Shaping a minibinder for 3-aminobutyryl-CoA ammonia-lyase

The surface this binder covers is a stretch of β-sheet and its neighbouring loops on 3-aminobutyryl-CoA ammonia-lyase from Actinomycetes. It offers an exposed strand edge, small hydrophobic side chains and a pair of arginines. All structures here are computed, and every verdict on binding comes from a prediction, with nothing measured.

Target sequence: MTGGSGGAVSAGGGREEGAGDGRGSGGDPRLGLTVRHRRYVPYSHAHYAGNLVDGAYALALFGDVATEVCIRTDSDEGLFAGYADVRFRAPIRAGDVLEVVATVTRVGTRSRTLDLECRVVCRGRPDRGGSAAEVLDPPVVAVTAVGTVVVPGAASAPPGVGTAGPPPATSPPPPVWTPSATAPDPGPPAR

Starting binder, 64 residues: SPEDEMDKYINKSFDWLDELKRSGSPEAKRKFKKYAKKLDAAMDAMPGGFIRFILLEFYLYVLN

This is the structural model for those sequences.
Amino acid sequence: MTGGSGGAVSAGGGREEGAGDGRGSGGDPRLGLTVRHRRYVPYSHAHYAGNLVDGAYALALFGDVATEVCIRTDSDEGLFAGYADVRFRAPIRAGDVLEVVATVTRVGTRSRTLDLECRVVCRGRPDRGGSAAEVLDPPVVAVTAVGTVVVPGAASAPPGVGTAGPPPATSPPPPVWTPSATAPDPGPPAR
Amino acid sequence: SPEDEMDKYINKSFDWLDELKRSGSPEAKRKFKKYAKKLDAAMDAMPGGFIRFILLEFYLYVLN
Repeated sequence: MTGGSGGAVSAGGGREEGAGDGRGSGGDPRLGLTVRHRRYVPYSHAHYAGNLVDGAYALALFGDVATEVCIRTDSDEGLFAGYADVRFRAPIRAGDVLEVVATVTRVGTRSRTLDLECRVVCRGRPDRGGSAAEVLDPPVVAVTAVGTVVVPGAASAPPGVGTAGPPPATSPPPPVWTPSATAPDPGPPAR
Repeated sequence: SPEDEMDKYINKSFDWLDELKRSGSPEAKRKFKKYAKKLDAAMDAMPGGFIRFILLEFYLYVLN
């Protein structure tokens, strides 16, 4: 957990952080992993009156933070498969400072499910003139979504590692995490 | 659950894609396409809708 971020992910209210405290129950150390990015929105991104920024901008930022999640969970950038439950809750403006948060909520064999939240934590106050601005406390939740990322190589079974087997594994080095105890299928089944 | 169904078909799709890459067999290609379709259906069934991206690896092997 990196220091410095003040906008806790639980501010969204749709997440039960207390029940799923950082480690989750089930033993997967990746559950609850949280990655935060901060971004100043340049004025060159203003698209509409009032310096409004396209809502799709937040979706691009979700892709960025999800990539870092996959690097941390899997040493792989991953493939972003899609979004569920995308909600545009408040506008984003040029000059905003955003906090973009991803939290791992489910670890499948090759998939990682993320809660995604984009919040405005600072905003300009042109009504006060000059370069005036303010911190928004609490932050304003602008966009939420559920994302799914896929790591294609995550299903590789580690060969013999941690077993007393005499020959070392001849396969490529295994992933840095341990797969679930029940691999879905050791071979391509004809089903 | 819809998330469990999606995870299932992600894994089956990639299992058969890996086999297709290894063997080139027509059966592996048929299985991959079967499970890629089931994955599409699972994504469509997600509550609140699902905005999917085309996974590049699927695209390269489905179209060929």

The binder's first helix lies across the sheet, with acidic residues facing target Arg106 and Arg110. A binder loop pairs with the target strand at Ala81 and Tyr83. Each mutant is built on the current lead, initially the starting design, and compared with it. Mutations always refer to the binder.

1. Met6 to Ile, Leu20 to Tyr, Met46 to Phe and Phe53 to Val. Met6 rests on target Thr148, Leu20 has no stable contact, Met46 grazes Ala84, and Phe53 lies against Tyr83 while its backbone bonds to Ala81. The set is predicted to be harmless but no help, and is not kept. Phe46 settles on target Ala84 and Val53 spreads along Phe80 to Tyr83, but Ile6 loses Thr148, so gains and losses may cancel.

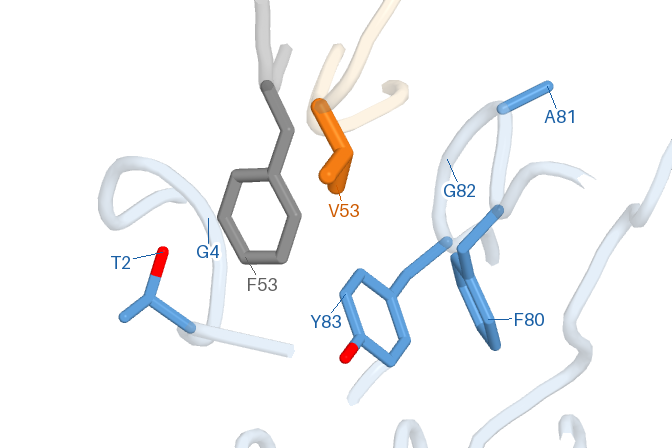
Phe53 to Val beside target Phe80 to Tyr83, with the old side chain gray, the new one orange and target residues blue. Dashes in these pictures mark polar contacts in a single prediction; the text follows the consensus of the predictions, so the two can differ.

2. Asp7 to Lys and Phe14 to Met, both in the first helix. Asp7 hydrogen-bonds to target Ser111, and Phe14 sits among Leu79, Arg110, Val150 and Pro152. The pair is predicted to weaken binding and is dropped. No reliable pose emerges, but a positive charge near the target's arginines and the loss of a well-seated ring are both plausible causes.

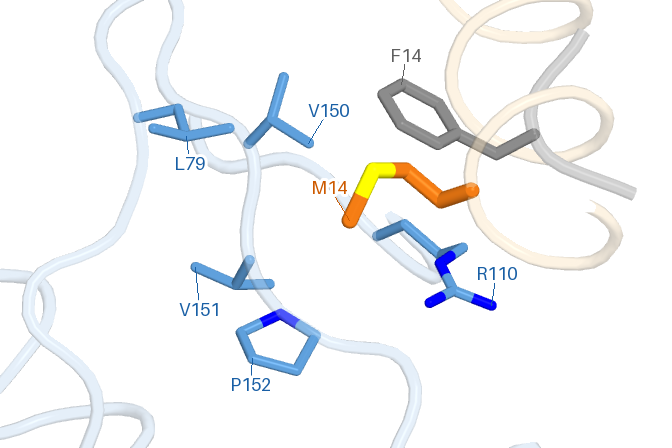
Phe14 to Met among target Leu79, Arg110, Val150 and Pro152.

3. Asp15 to Ser and Phe53 to Leu. Asp15 forms a salt bridge with target Arg110, while Phe53 lines the strand edge. Predicted binding is about the same, so the lead stands. Ser15 still hydrogen-bonds to Arg110 and Leu53 keeps the backbone bond to Ala81, which may explain the tolerance.

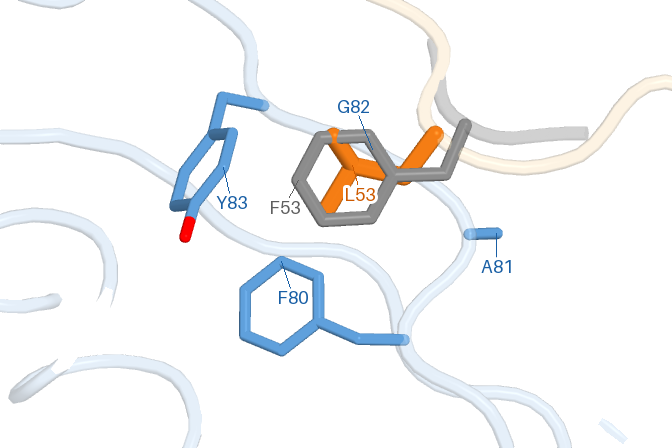
Phe53 to Leu alongside target Phe80, Ala81, Gly82 and Tyr83.

4. Lys8 to Glu, Asp18 to Glu, Gly49 to Lys and Leu55 to Tyr. Lys8 has no lasting contact, Asp18 pairs with target Arg110, Gly49 skims Tyr83 to Asp85, and Leu55 leans on Ala81. The mutant performs on a par with the lead in silico and is set aside. The contacts at binder positions 18 and 55 vanish, perhaps offset by a new backbone bond from binder Gly48 to target Asp85.

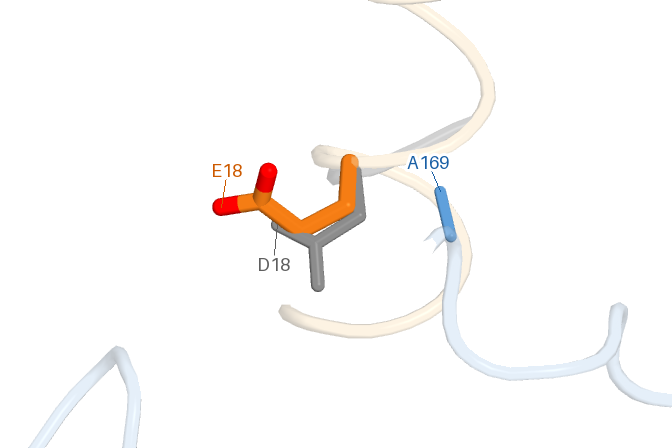
Asp18 to Glu near target Ala169, with the old binder overlaid on the new pose.

5. Met6 to Leu, Asp7 to Val, Lys31 to Val and Arg52 to Tyr. Met6 and Asp7 contact target Thr148 and Ser111, Lys31 makes no steady contact from the second helix, and Arg52 brushes Ala81 and Gly82. This mutant underperforms in silico and is discarded. Its placement is uncertain. Valine cannot make Asp7's side-chain hydrogen bond, though any of the mutations could be responsible.

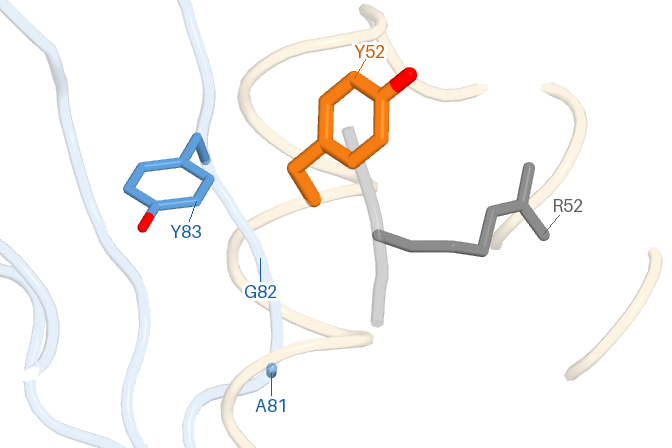
Arg52 to Tyr near target Ala81, Gly82 and Tyr83, with the mutant overlaid on the earlier pose.

6. Phe14 to Asp and Arg52 to Leu. Phe14 covers the patch around target Val150, whereas Arg52 hardly reaches the strand. The result is predicted to bind more weakly, and the lead is unchanged. Without a dependable pose the cause is uncertain, but burying a carboxylate against leucine, valine and proline is usually costly.

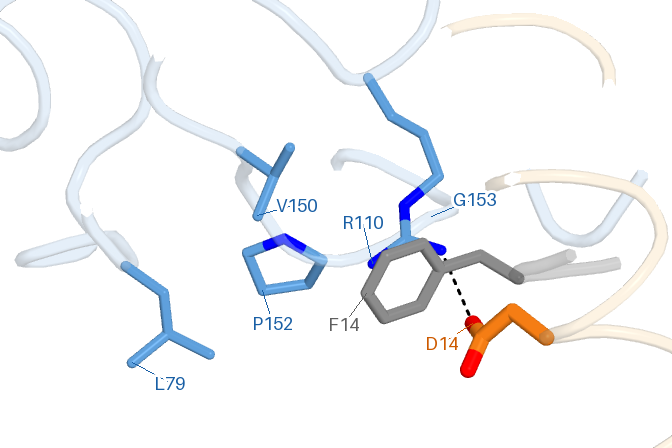
Phe14 to Asp amid target Leu79, Arg110, Val150 and Pro152.

7. Glu3 to Tyr and Asn11 to Thr. Glu3 lies against target Arg106, while Asn11 touches Thr109 and hydrogen-bonds to Arg110. Together they are predicted to strengthen binding, giving a new lead. Tyr3 reaches target Thr113 as well as Arg106, and Thr11 keeps Thr109 but gives up the hydrogen bonds. The binder shifts, and its Asp7 now bonds to the backbone of Thr109 and Arg110. A broader ring contact and a better-seated aspartate probably both contribute.

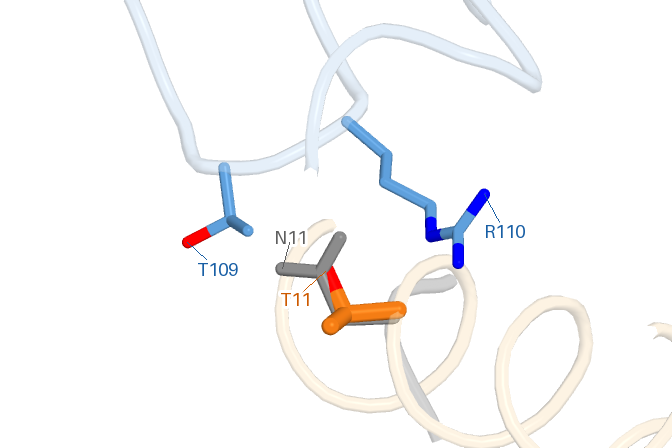
Asn11 to Thr next to target Thr109 and Arg110.

8. Phe53 to Val and Ile54 to Leu, neighbours in the loop. Phe53 touches target Phe80 and Tyr83 and bonds to Ala81, while Ile54 has no stable contact. The mutant outperforms the current lead in silico and replaces it. Val53 lies along Phe80 to Tyr83, and Leu54 nestles against Leu79, Ala81 and Val150, adding its own backbone bond to Ala81. The pair appears to extend the strand pairing while covering more hydrophobic surface.

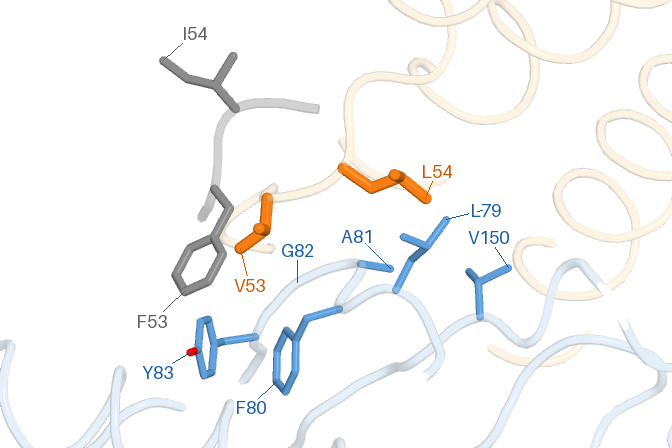
Phe53 to Val and Ile54 to Leu against target Leu79 to Tyr83 and Val150.

9. Ser1 to Met and Tyr3 to Asp. Ser1 only grazes target Arg106, while Tyr3 now spans Arg106, Thr113 and Val146. The change is predicted to be harmful and is not adopted. Met1 finds no partner, and Asp3 reaches only Arg106. An opposite charge seems a poor substitute for the ring's coverage.

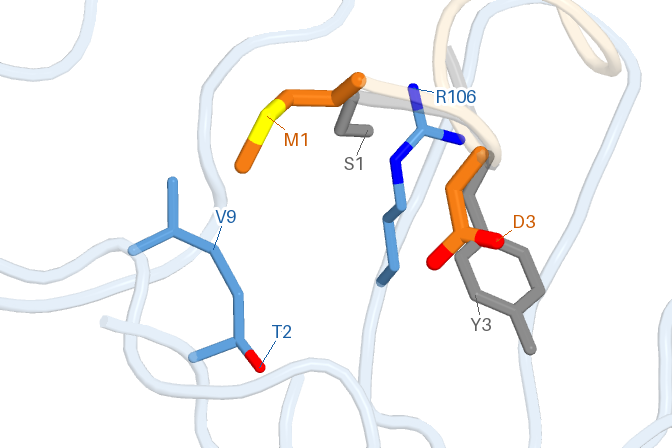
Tyr3 to Asp and Ser1 to Met near target Arg106, with the old binder overlaid on the new pose.

10. Lys12 to Leu in the first helix and Met46 to Phe in the loop. Neither old residue holds a steady contact in the current lead. This mutant is predicted to bind more tightly and takes over. Phe46 meets target Ala84, Leu12 meets Ala164, and binder Trp16 gains a hydrogen bond to the Ala164 backbone. The helix seems to recruit a further segment, from the target's proline-rich tail.

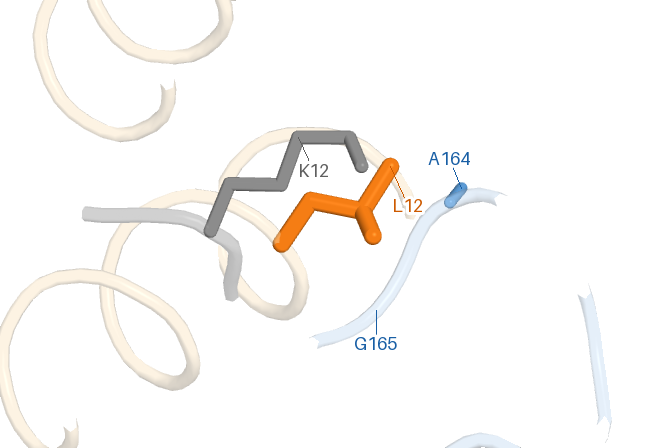
Lys12 to Leu beside target Ala164 and Gly165.

11. Trp16 to Met and Arg52 to Glu. Besides bonding to target Ala164, Trp16 lies on Gly165 and Pro166, while Arg52 skims Ala81 and Gly82. The pair is predicted to weaken binding sharply and is rejected. Neither new residue holds the target, and binder Leu12 and Asp15 lose the tail too. The tryptophan ring may anchor that segment, though the charge reversal could also matter.

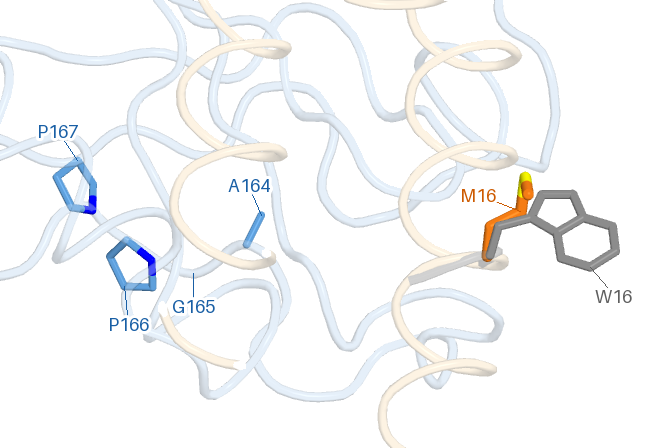
Trp16 to Met facing target Ala164 to Pro167.

12. Arg52 to Lys, Phe58 to Glu, Tyr61 to Glu and Val62 to Leu. Arg52 is at the fringe of the interface, and the others, in the third helix, make no lasting target contact. The combination is predicted to be helpful and becomes the lead. Lys52 just brushes target Ala81 and the rest stay unengaged, so the contacts do not explain the gain.

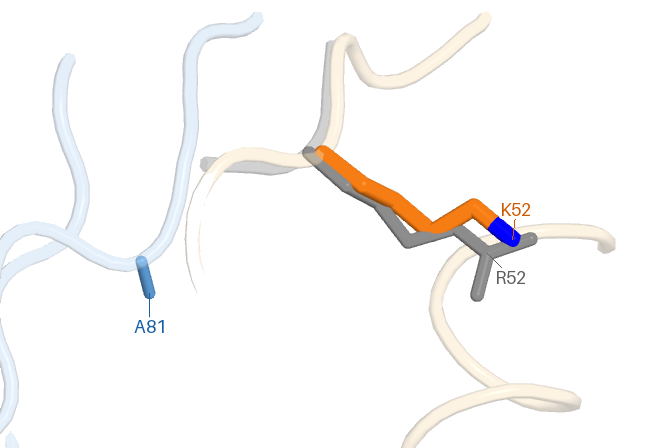
Arg52 to Lys near target Ala81, with the old binder overlaid on the new pose.

13. Thr11 to Glu and Trp16 to Val. Thr11 sits against target Thr109 and Arg110, and Trp16 holds Ala164 to Pro166. The mutant underperforms badly in silico, so the lead stays. No trustworthy pose is found. Valine, like methionine, lacks tryptophan's flat ring and hydrogen-bond donor, but the larger, charged Glu11 may share the blame.

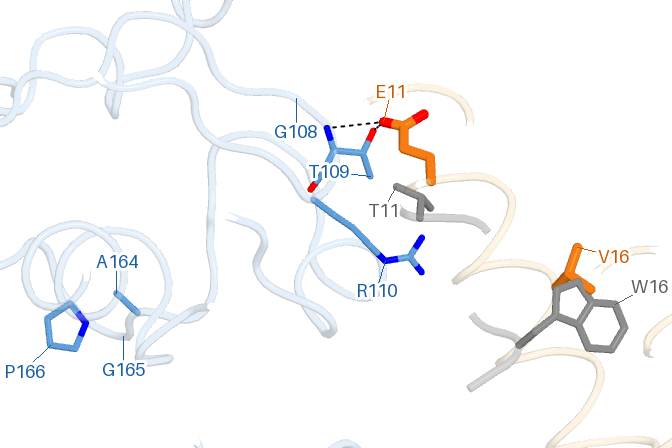
Thr11 to Glu and Trp16 to Val, with target Gly108 to Arg110 and Ala164 to Pro166.

14. Leu55 to Asn in the loop and Leu62 to Ala in the third helix. Neither leucine has a stable target contact in the current lead. The pair is predicted to strengthen binding and is carried forward. The pose shifts, but neither new residue engages the target, leaving the cause unclear.

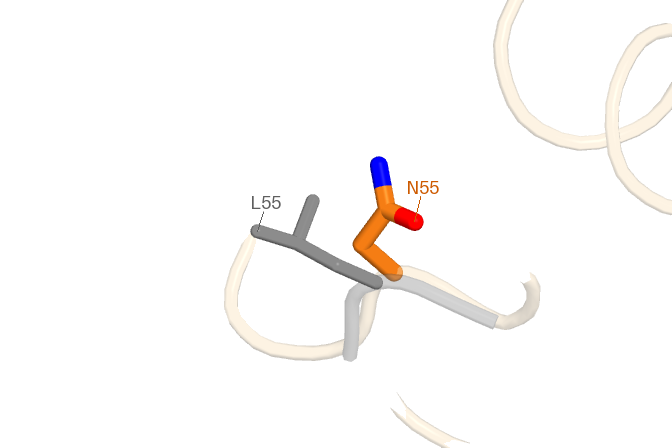
Leu55 to Asn, with the old binder overlaid on the new pose and no target residue near enough to draw.

15. Tyr3 to Lys and Phe14 to Leu. Tyr3 covers target Arg106, Thr113 and Val146, and Phe14 fills its patch beside Leu79. The mutant is predicted to bind more weakly and is not kept. Lys3 retains only Arg106, a like charge, and Leu14 falls short of Leu79. Both probably cover less surface than the rings they replace.

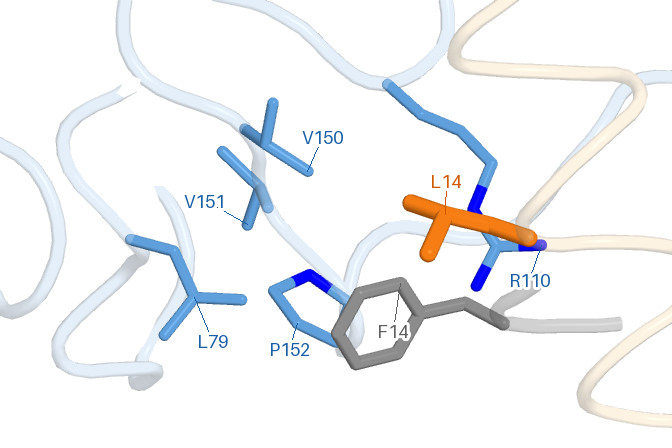
Phe14 to Leu among target Leu79, Arg110, Val150 and Pro152.

The best design is mutant 14, which also carries the mutations of mutants 7, 8, 10 and 12. It is predicted to bind far more tightly than the starting design, with a confidently modelled interface.

Final binder: SPYDEMDKYITLSFDWLDELKRSGSPEAKRKFKKYAKKLDAAMDAFPGGFIKVLNLEEYLEALN

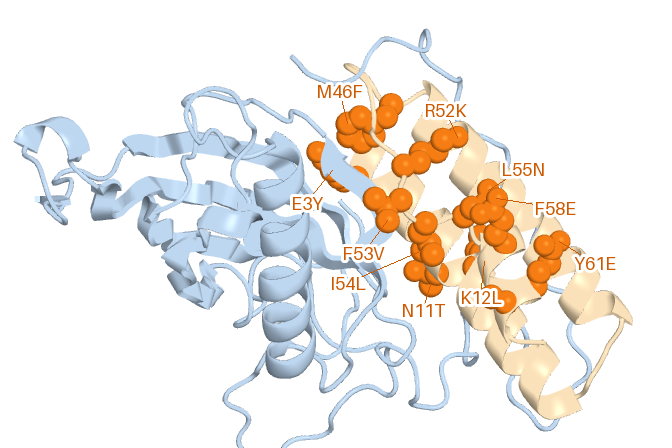
The final complex, with the target pale blue, the binder pale orange and side chains that differ from the start as orange spheres.

What does this target want? Since mutations always came in groups, individual preferences are inferences. On the first helix, the predictions favor aromatic rings at binder positions 3, 14 and 16: tyrosine over target Arg106, Thr113 and Val146, phenylalanine between Leu79 and Pro152, and tryptophan on Pro166. They also favor Asp7 bonding into the target's Thr109 to Ser111 turn, a compact Thr11, and Leu12 against Ala164. Binder Asp4, Asp15 and Asp18 pair with the target's arginines, although the last two appear more negotiable.

In the loop, the favored arrangement has binder Ile51, Val53 and Leu54 bonding through their backbones to the target's strand edge, with Phe46 and Phe50 covering Ala84. The predictions argue against trading the helix's rings for smaller or charged side chains, or giving up Asp7. Position 52 looks safest left positive, though its contacts do not show why.